# A nanobody on the helical surface of a Fusarium phasin domain

The surface covered by this nanobody was mostly helical, with alanines and larger nonpolar side chains set among polar and charged ones. It belonged to a phasin domain-containing protein from Fusarium, of which the sequence below may be a single domain. All structures and binding effects described here were computed rather than measured.

Target sequence: MASSNKSNRAASTARDFNNTLSSIPAFEAMRFTANYARIAQAELQNCVYQELMVAVKEAANLLPDTFDEWPAEAEEINTRMEEKLKDFDKLAGGFKKFVENARVAAKSQR

Starting nanobody: QVQLQESGGGLVQAGGSLRLSCTTSGLTISRYLLSWFRQAPGEEREFVGAISPSGGSTDYADSVKGRFTISRDNAKNTFYLQMNSLKTEDTAVYYCAAQRFFYSGGIVFEVYWGQGTQVTVSS

Folding the sequences together gives this model.
């Protein structure tokens, strides 16, 4: 009786911020990832939360520095994680955005 | 060991002001996104505002824009939430947080939370 919530996907259609690294896009990325991780840690079982953090690292490593679409291997990671997130309204549909924003945040703090 | 501790909470009448402090140890706050969250009874913890590691950018929830201001003092490893024009709906436990993402064999995520301080706004 879980329901999927599309609001995060519609409001957060992925844009590639990697080509334009400004303080404003980096700050937005930091804010998004902080909030997403907070919700995930609070709502997910610990083992699923740990799996999410590993999946973020795996997917981020597969994304090139610039891209239009996610590579197929990274899409498979997204599919696996979204199956586990589907019943959590504030997390479902947000995995790609989380990965992309985590990359932007990490690049801005190198 | 990293520690964050909020202080400055208390009881204040609507329309009043209060300043919260988040004192940190074991980290250099200029490397972190510094943020405030709050949680009212029976509600989820919500974002209040954040300040960038450089201090050049801030962002606030719509419900507090124009009334709340985040600032920081790197020399004291402390950052602040100035709350003006307080309303009864601002009543909550306020939490500070520091986080960053960086590369170390892949993306690494650090986040640290304070224990919370109660703010109560009476009419």
């Amino acid at each position: 009786m879980a329901s999927s919530n599309k609001s995060n996907r519609a409001a957060s259609t992925a844009r590639d911020f990697n080509n334009t690294l400004s303080s404003i896009p980096a700050f937005e990325a930091m804010r998004f990832t902080a909030n997403y991780a907070r919700i995930a840690q609070a709502e997910l079982q610990n083992c699923v939360y740990q799996e999410l953090m590993v999946a973020v690292k795996e997917a981020a490593n597969l994304l090139p520095d610039t891209f239009d679409e996610w590579p197929a291997e990274a899409e498979e990671i997204n599919t696996r994680m979204e199956e586990k997130l589907k019943d959590f309204d504030k997390l479902a549909g947000g995995f790609k955005k989380f990965v992309e924003n985590a990359r932007v945040a990490a690049k801005s703090q190198r | 060991q990293v520690q964050l501790q909020e202080s400055g909470g208390g009881l204040v009448q609507a329309g009043g002001s209060l300043r919260l402090s988040c004192t940190t140890s074991g980290l250099t706050i200029s490397r972190y996104l510094l943020s405030w969250f709050r949680q009212a009874p029976g509600e989820e913890r919500e974002f209040v505002g954040a300040i960038s590691p450089s201090g050049g950018s801030t962002d606030y929830a719509d419900s507090v824009k124009g009334r709340f201001t985040i600032s920081r003092d790197n020399a004291k490893n402390t950052f602040y939430l100035q709350m003006n024009s307080l309303k009864t709906e601002d009543t909550a436990v306020y939490y500070c947080a520091a986080q960053r993402f960086f590369y170390s064999g892949g993306i690494v995520f650090e986040v640290y939370w304070g224990q919370g301080t109660q703010v109560t706004v009476s009419s």

Numbering is sequential along each chain and follows no antibody scheme. Each mutant was built from and compared with the reference, meaning the best nanobody up to that point.

## The start of CDR3 and its neighbours

The first mutant combined I51->Y in CDR2 with R100->I in CDR3, where the old residues had grazed target F27 and Q109, respectively. Predicted binding was essentially unchanged, and the starting design remained the reference. I100 stayed marginal, Y51 found no lasting contact, and binder S57 left target F27. Both edited positions appeared peripheral.

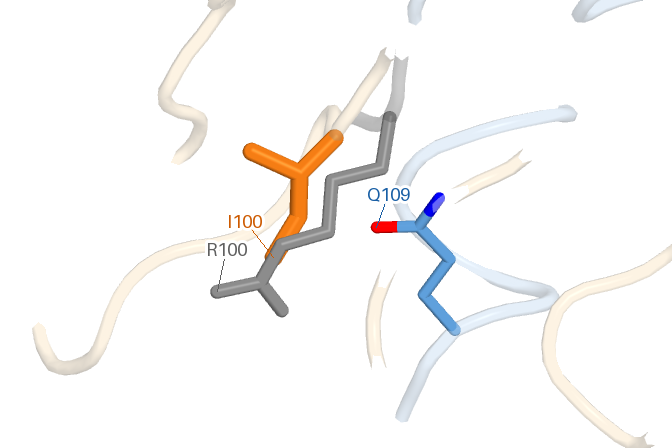
R100->I is shown near target Q109, with the old side chain in gray, the new one in orange and the target in blue. The close-ups each come from a single predicted structure, whose polar contacts are dashed; a bond that most other predictions lack is treated as absent in the text.

Q99->M and F101->P came next. Binder Q99 had rested on target A34, while F101 had covered target T33, A102, A105 and A106 and made a backbone hydrogen bond to target Q109. The mutant underperformed in silico and was dropped. It could not be placed reliably on the target. Proline lacks both an aromatic ring and a backbone NH, which suggested a cause without establishing one.

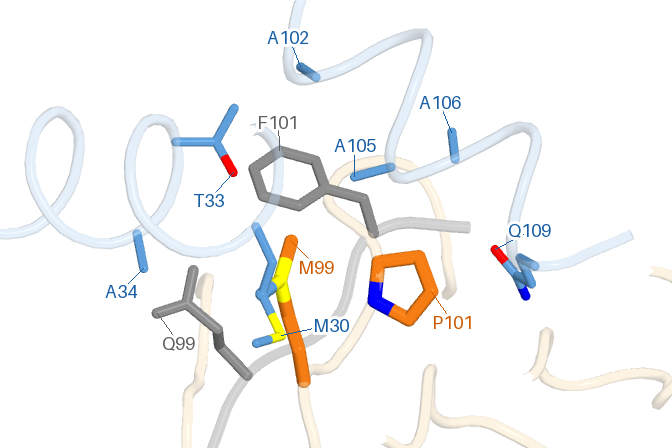
F101->P and Q99->M are shown with target M30, T33, A34, A102, A105, A106 and Q109.

A50->I and Q99->I altered residues that had met target F27 and A34, respectively. The pair was predicted to weaken binding and was not kept. Its binding geometry was also uncertain, so crowding by the branched side chains remained a guess.

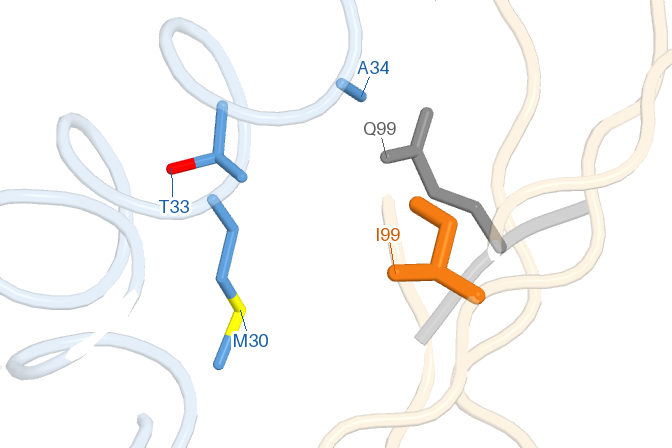
Q99->I is shown beside target M30, T33 and A34.

Q99->M, at the contact with target A34, was then paired with G106->R, at a glycine that had skimmed target K57 and N61. This mutant outperformed the starting design in silico and became the reference. M99 lay against target M30 as well as A34, and both it and binder F102 gained backbone hydrogen bonds to target Q109. R106 only brushed target N61. A flexible, nonpolar methionine plausibly suited this patch, although the gain could not be assigned to either edit alone.

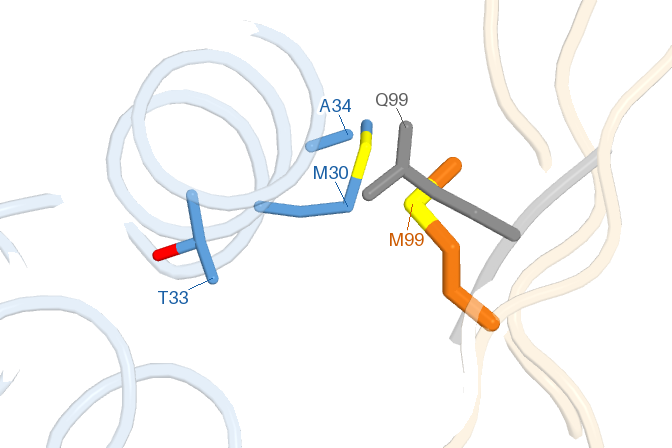
Q99->M is shown with target M30, T33 and A34.

## The end of CDR3 and the CDR1 face

V111->I lengthened a side chain that had no consistent contact with the target. The edit was predicted to strengthen binding and was carried forward. I111 just reached target T33, A34 and A37, contacts too faint to explain the result well.

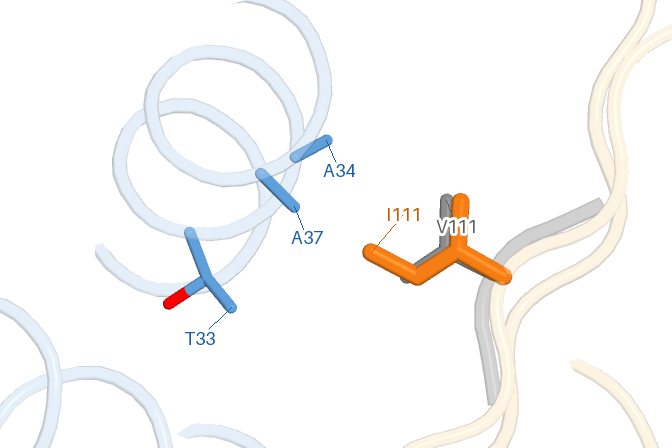
V111->I is shown near target T33, A34 and A37.

The following mutant carried L33->F in CDR1 and S104->G in CDR3. The leucine had sat against target F27 and M30, whereas the serine had no regular partner. In silico the mutant outperformed the reference by a wide margin and replaced it. F33 kept the leucine's contacts and added target Q109, which also gained a hydrogen bond from the backbone of binder R31. Binder M99 reached target T33, and binder F101 met target A102. The larger ring probably helped bridge two parts of the target surface. G104 made no steady contact, but it may have contributed through loop shape.

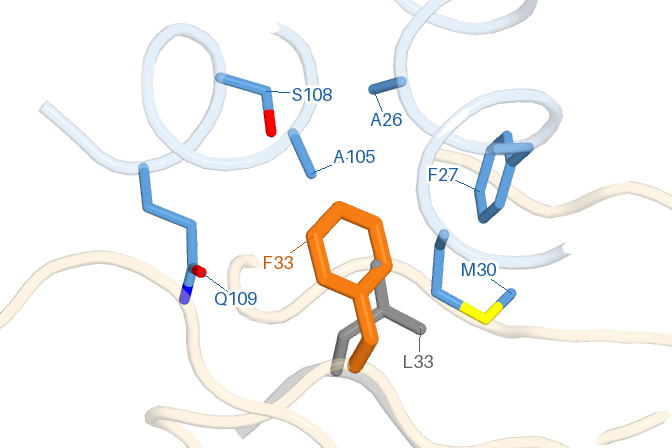
L33->F is shown among target A26, F27, M30, A105, S108 and Q109.

## The loops around target F27, M30 and Q109

S35->N and S52->P replaced a serine lying against target M30 and another just within reach of target F27. Binding was predicted to weaken sharply, so neither edit was retained. N35 still met target M30, and P52 sat more closely on target F27. However, binder F47, S57 and M99 lost target M30, F27 and T33, respectively. A larger polar group or a stiffened CDR2 may have shifted these surrounding residues.

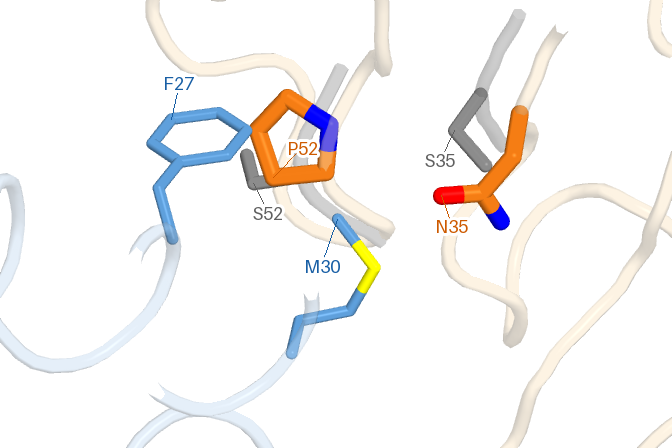
S35->N and S52->P are shown with target F27 and M30.

Also in CDR2, P53->V and T58->I changed a proline in contact with target Q109 and a threonine at the fringe of target F27. The mutant underperformed in silico and was set aside. The new residues kept those contacts, but binder R31 lost its hydrogen bond to target Q109, and binder M99 and F101 lost target T33 and M30, respectively. An indirect effect of altered loop shape seemed plausible.

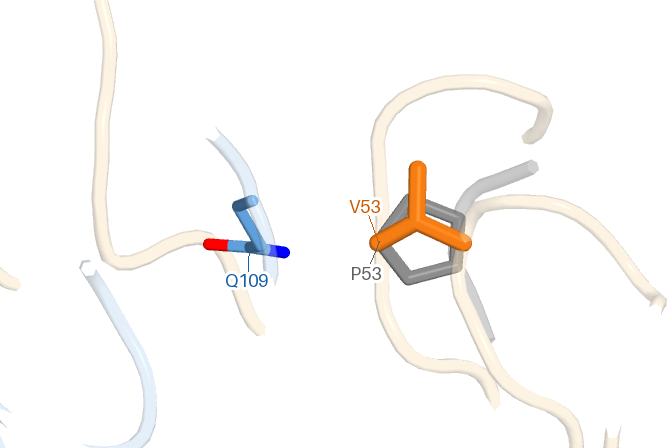
P53->V is shown beside target Q109.

F33->L was combined with F102->Y. Binder F33 had spanned target F27, M30 and Q109, and binder F102 had covered target A106, Q109 and R110. A large weakening of binding was predicted, and the reference stood. Y102 preserved the old contacts and added a backbone hydrogen bond to target Q109, but L33 fell short of that glutamine, and binder R31 and P53 lost it too. This pointed toward the missing ring at position 33, without excluding a cost from the tyrosine.

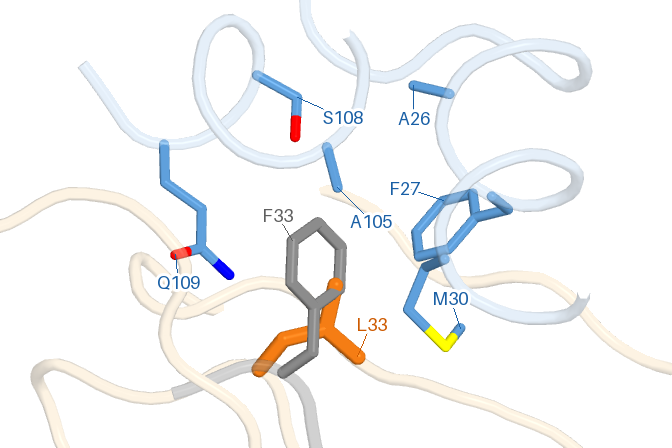
F33->L is shown among target A26, F27, M30, A105, S108 and Q109.

## The CDR3 and CDR2 flanks

I111->V restored the original residue where isoleucine had by then settled against target A34 and A37. The mutant performed about as well as the reference in silico, and I111 stayed. V111 made only glancing contact with target A37 and Y49. The earlier advantage of isoleucine apparently depended on the surrounding sequence.

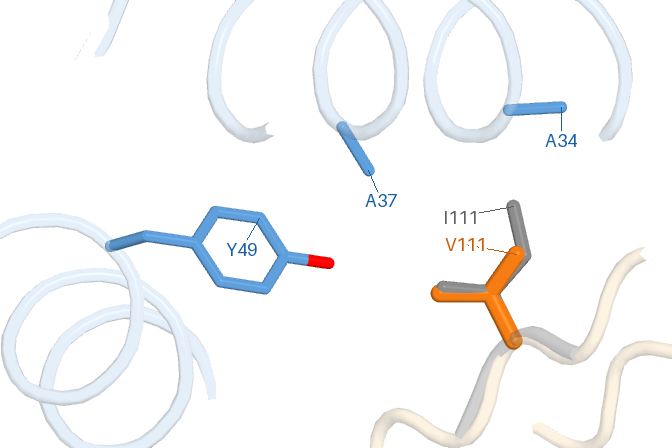
I111->V is shown near target A34, A37 and Y49.

R31->S and A50->V were tested together. The arginine's backbone had hydrogen-bonded to target Q109, and the alanine had touched target F27. These edits were predicted to weaken binding and were discarded. S31 kept the hydrogen bond and V50 added target M30, yet binder M99 and F101 both lost target T33, and binder F37 lost target A34. Extra bulk at position 50 may have displaced the binder, which would also fit the earlier A50->I mutant, though neither tested that position alone.

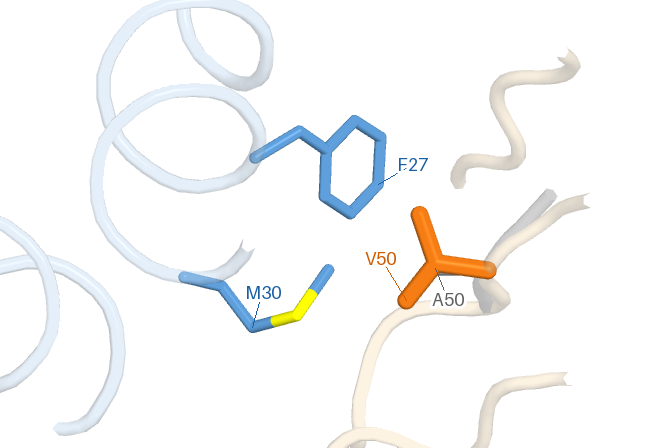
A50->V is shown with target F27 and M30.

S57->N enlarged a CDR2 residue that had leaned on target F27. Predicted binding hardly moved, and the serine was kept. N57 retained target F27 and reached target S23, forming a hydrogen bond there. That bond may have done little more than replace one with water.

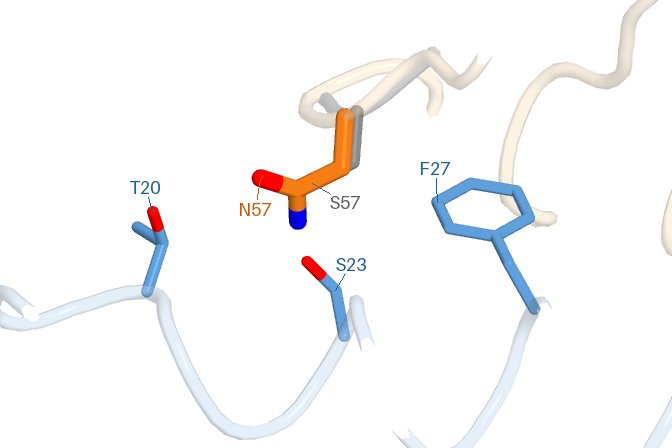
S57->N is shown beside target T20, S23 and F27.

## The aromatic face of CDR3 and the CDR2 rim

F102->V put a short, branched side chain in place of the ring lying across target A106, Q109 and R110. The mutant underperformed heavily in silico and was not adopted. V102 scarcely reached target A106, while binder I111 and W113 lost target A37 and A34, respectively. As the only edit, it tied the loss to position 102. The broad ring probably covered the alanine and the long neighbouring side chains in a way that valine could not.

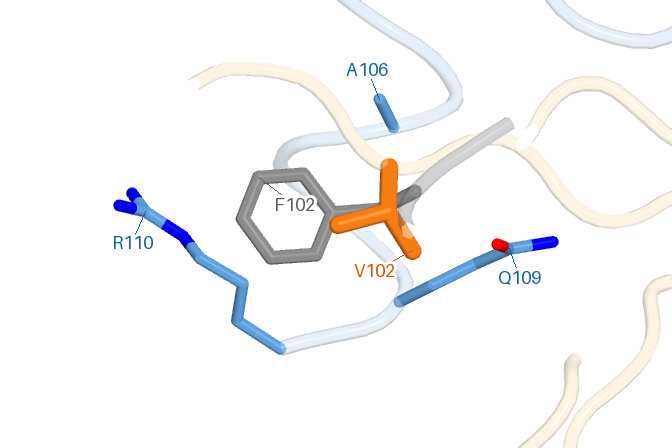
F102->V is shown with target A106, Q109 and R110.

R106->K came with F109->R. The old arginine had only brushed target N61, whereas the phenylalanine had nestled among target T33, A37, M53, V56 and F98. The combination was predicted to weaken binding greatly, leaving the reference in place. No dependable model of the complex emerged. Placing a charge in a mostly nonpolar pocket seemed a likelier cause than the conservative edit at position 106.

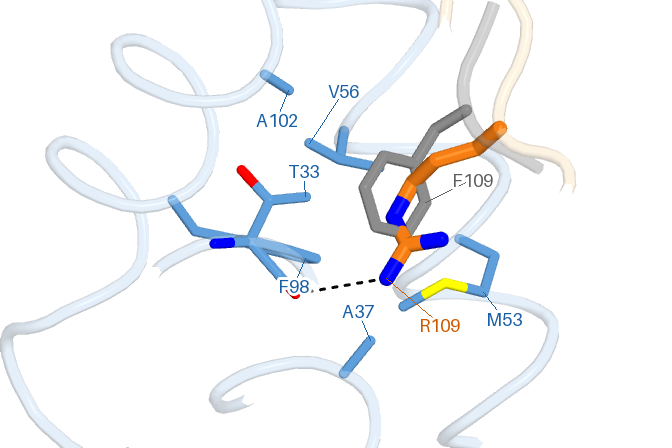
F109->R is shown among target T33, A37, M53, V56, F98 and A102.

S52->N and F109->Y changed the serine at the edge of target F27 and the ring in that same pocket. The result in silico was level with the reference, which was retained. Y109 kept the pocket contacts and hydrogen-bonded to the backbone and side chain of target T33, while N52 closed in on target F27. Binder F47, M99 and I111 lost target M30, T33 and A37, respectively. The pocket appeared to accept another aromatic ring, with any benefit from the hydrogen bonds perhaps offset by those losses.

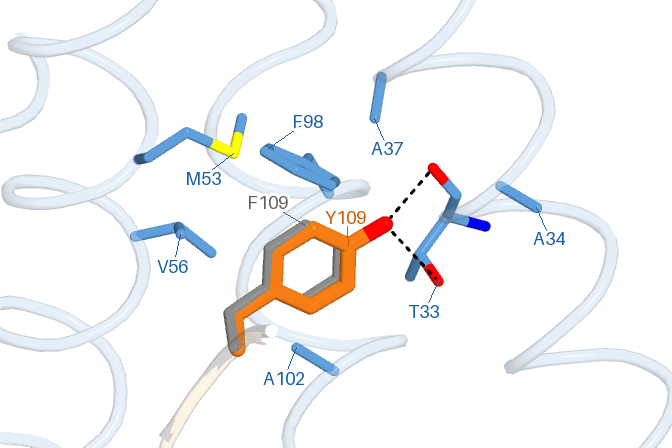
F109->Y is shown with target T33, A34, A37, M53, V56, F98 and A102.

S52->T on its own added a methyl group to the serine that had grazed target F27. No appreciable change in binding was predicted, and the edit was not taken up. T52 made fuller contact with target F27, but several binder residues already touched that ring, so there may have been little left to gain.

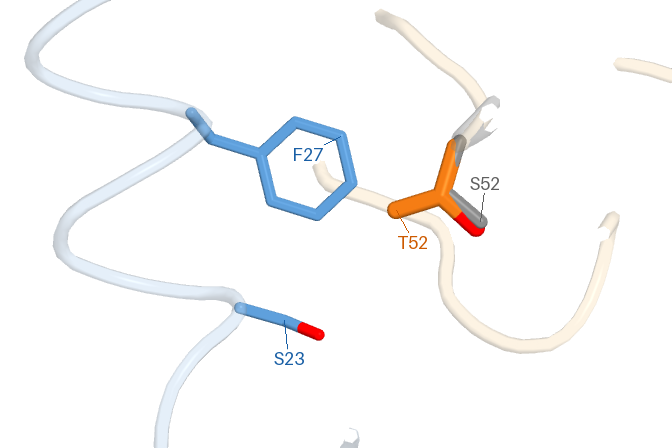
S52->T is shown near target S23 and F27.

F109->E exchanged the ring held by target T33, A37, M53, V56 and F98 for a carboxylate. In silico this mutant underperformed by a large margin and was dropped. E109 touched only target V56 and K57, and binder F101 lost its packing against target A102 and Q109. Together with the arginine and tyrosine mutants, this suggested a pocket suited to an uncharged aromatic side chain.

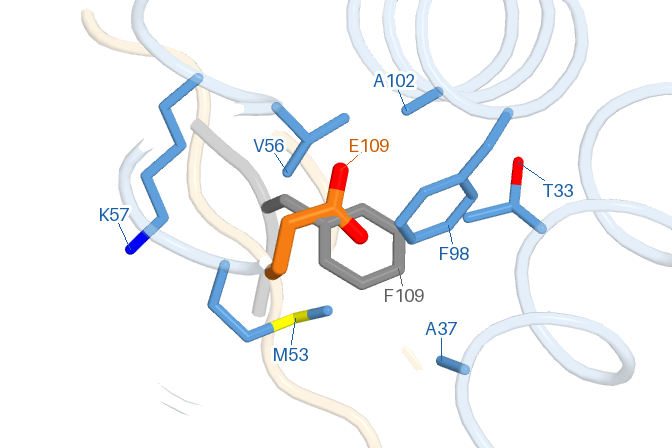
F109->E is shown among target T33, A37, M53, V56, K57, F98 and A102.

R100->P and I111->M altered both ends of CDR3, where the arginine had lightly touched target Q109 and the isoleucine had rested on target A34 and A37. They were predicted to weaken binding markedly and were not kept. M111 held the same partners, and P100 skimmed target A105 and A106. The adjacent binder F101, however, lost target M30, T33 and A102. Proline may have bent the backbone and moved that ring, although the methionine's share was not separated.

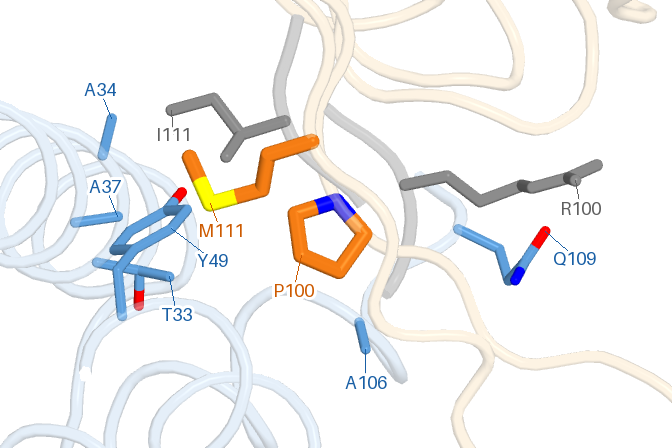
I111->M and R100->P are shown with target T33, A34, A37, Y49, A106 and Q109.

I51->F was paired with F109->Y, changing a residue marginally in touch with target F27 and the ring in the nonpolar pocket. The mutant underperformed in silico, and the reference was unchanged. F51 remained marginal, while Y109 kept the pocket, added target A102 and hydrogen-bonded to the backbone of target T33. Binder M99 and F101 lost that threonine, and binder F37 lost target A34. Both Y109 and an aromatic residue at position 51 had appeared in neutral mutants, so the contacts did not single out a cause.

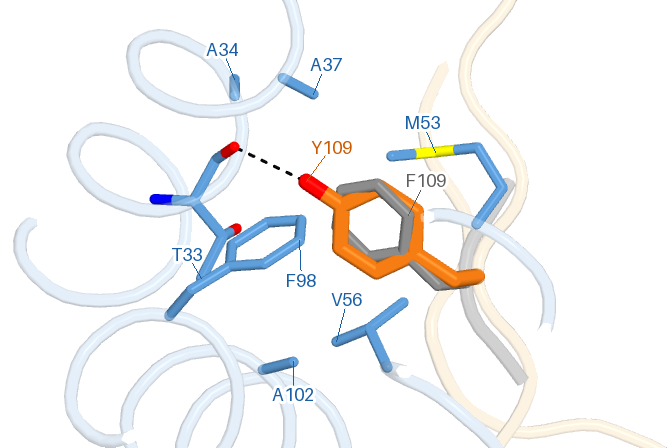
F109->Y is shown among target T33, A34, A37, M53, V56, F98 and A102.

## The whole interface

The best design overall carried L33->F, Q99->M, S104->G, G106->R and V111->I. It far outperformed the starting nanobody in silico, and its interface was modelled with confidence. Framework residues took part alongside the loops: binder F37 and W113 met target A34, binder F47 lay against target M30 and R31, and binder E44 formed a salt bridge with target K90.

Final nanobody: QVQLQESGGGLVQAGGSLRLSCTTSGLTISRYFLSWFRQAPGEEREFVGAISPSGGSTDYADSVKGRFTISRDNAKNTFYLQMNSLKTEDTAVYYCAAMRFFYGGRIVFEIYWGQGTQVTVSS

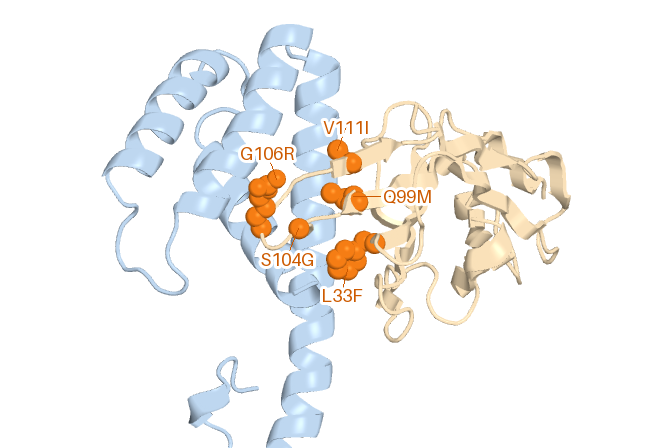
The whole final complex is shown with the target in pale blue, the binder in pale orange and the side chains that differ from the start as orange spheres.

The predictions favored broad nonpolar coverage of this target, much of it by aromatic rings. Single edits gave the clearest support to binder F102, across target A106, Q109 and R110, and to binder F109, in the pocket of target T33, A37, M53, V56 and F98. Paired edits and contacts also supported phenylalanines at binder positions 33 and 101, both linking target M30 to Q109, and a flexible methionine at position 99 over target M30, T33 and A34.

The predictions disfavored a charge at binder position 109 and a small side chain at 102. With less certainty, because the edits came in pairs, they argued against new prolines at 52, 100 or 101, removal of the proline at 53, and extra bulk at 35 or 50. Added side-chain hydrogen bonds at 57 or 109 brought no predicted gain. The favored binder kept its aromatic rings seated and its loop backbones close to target Q109.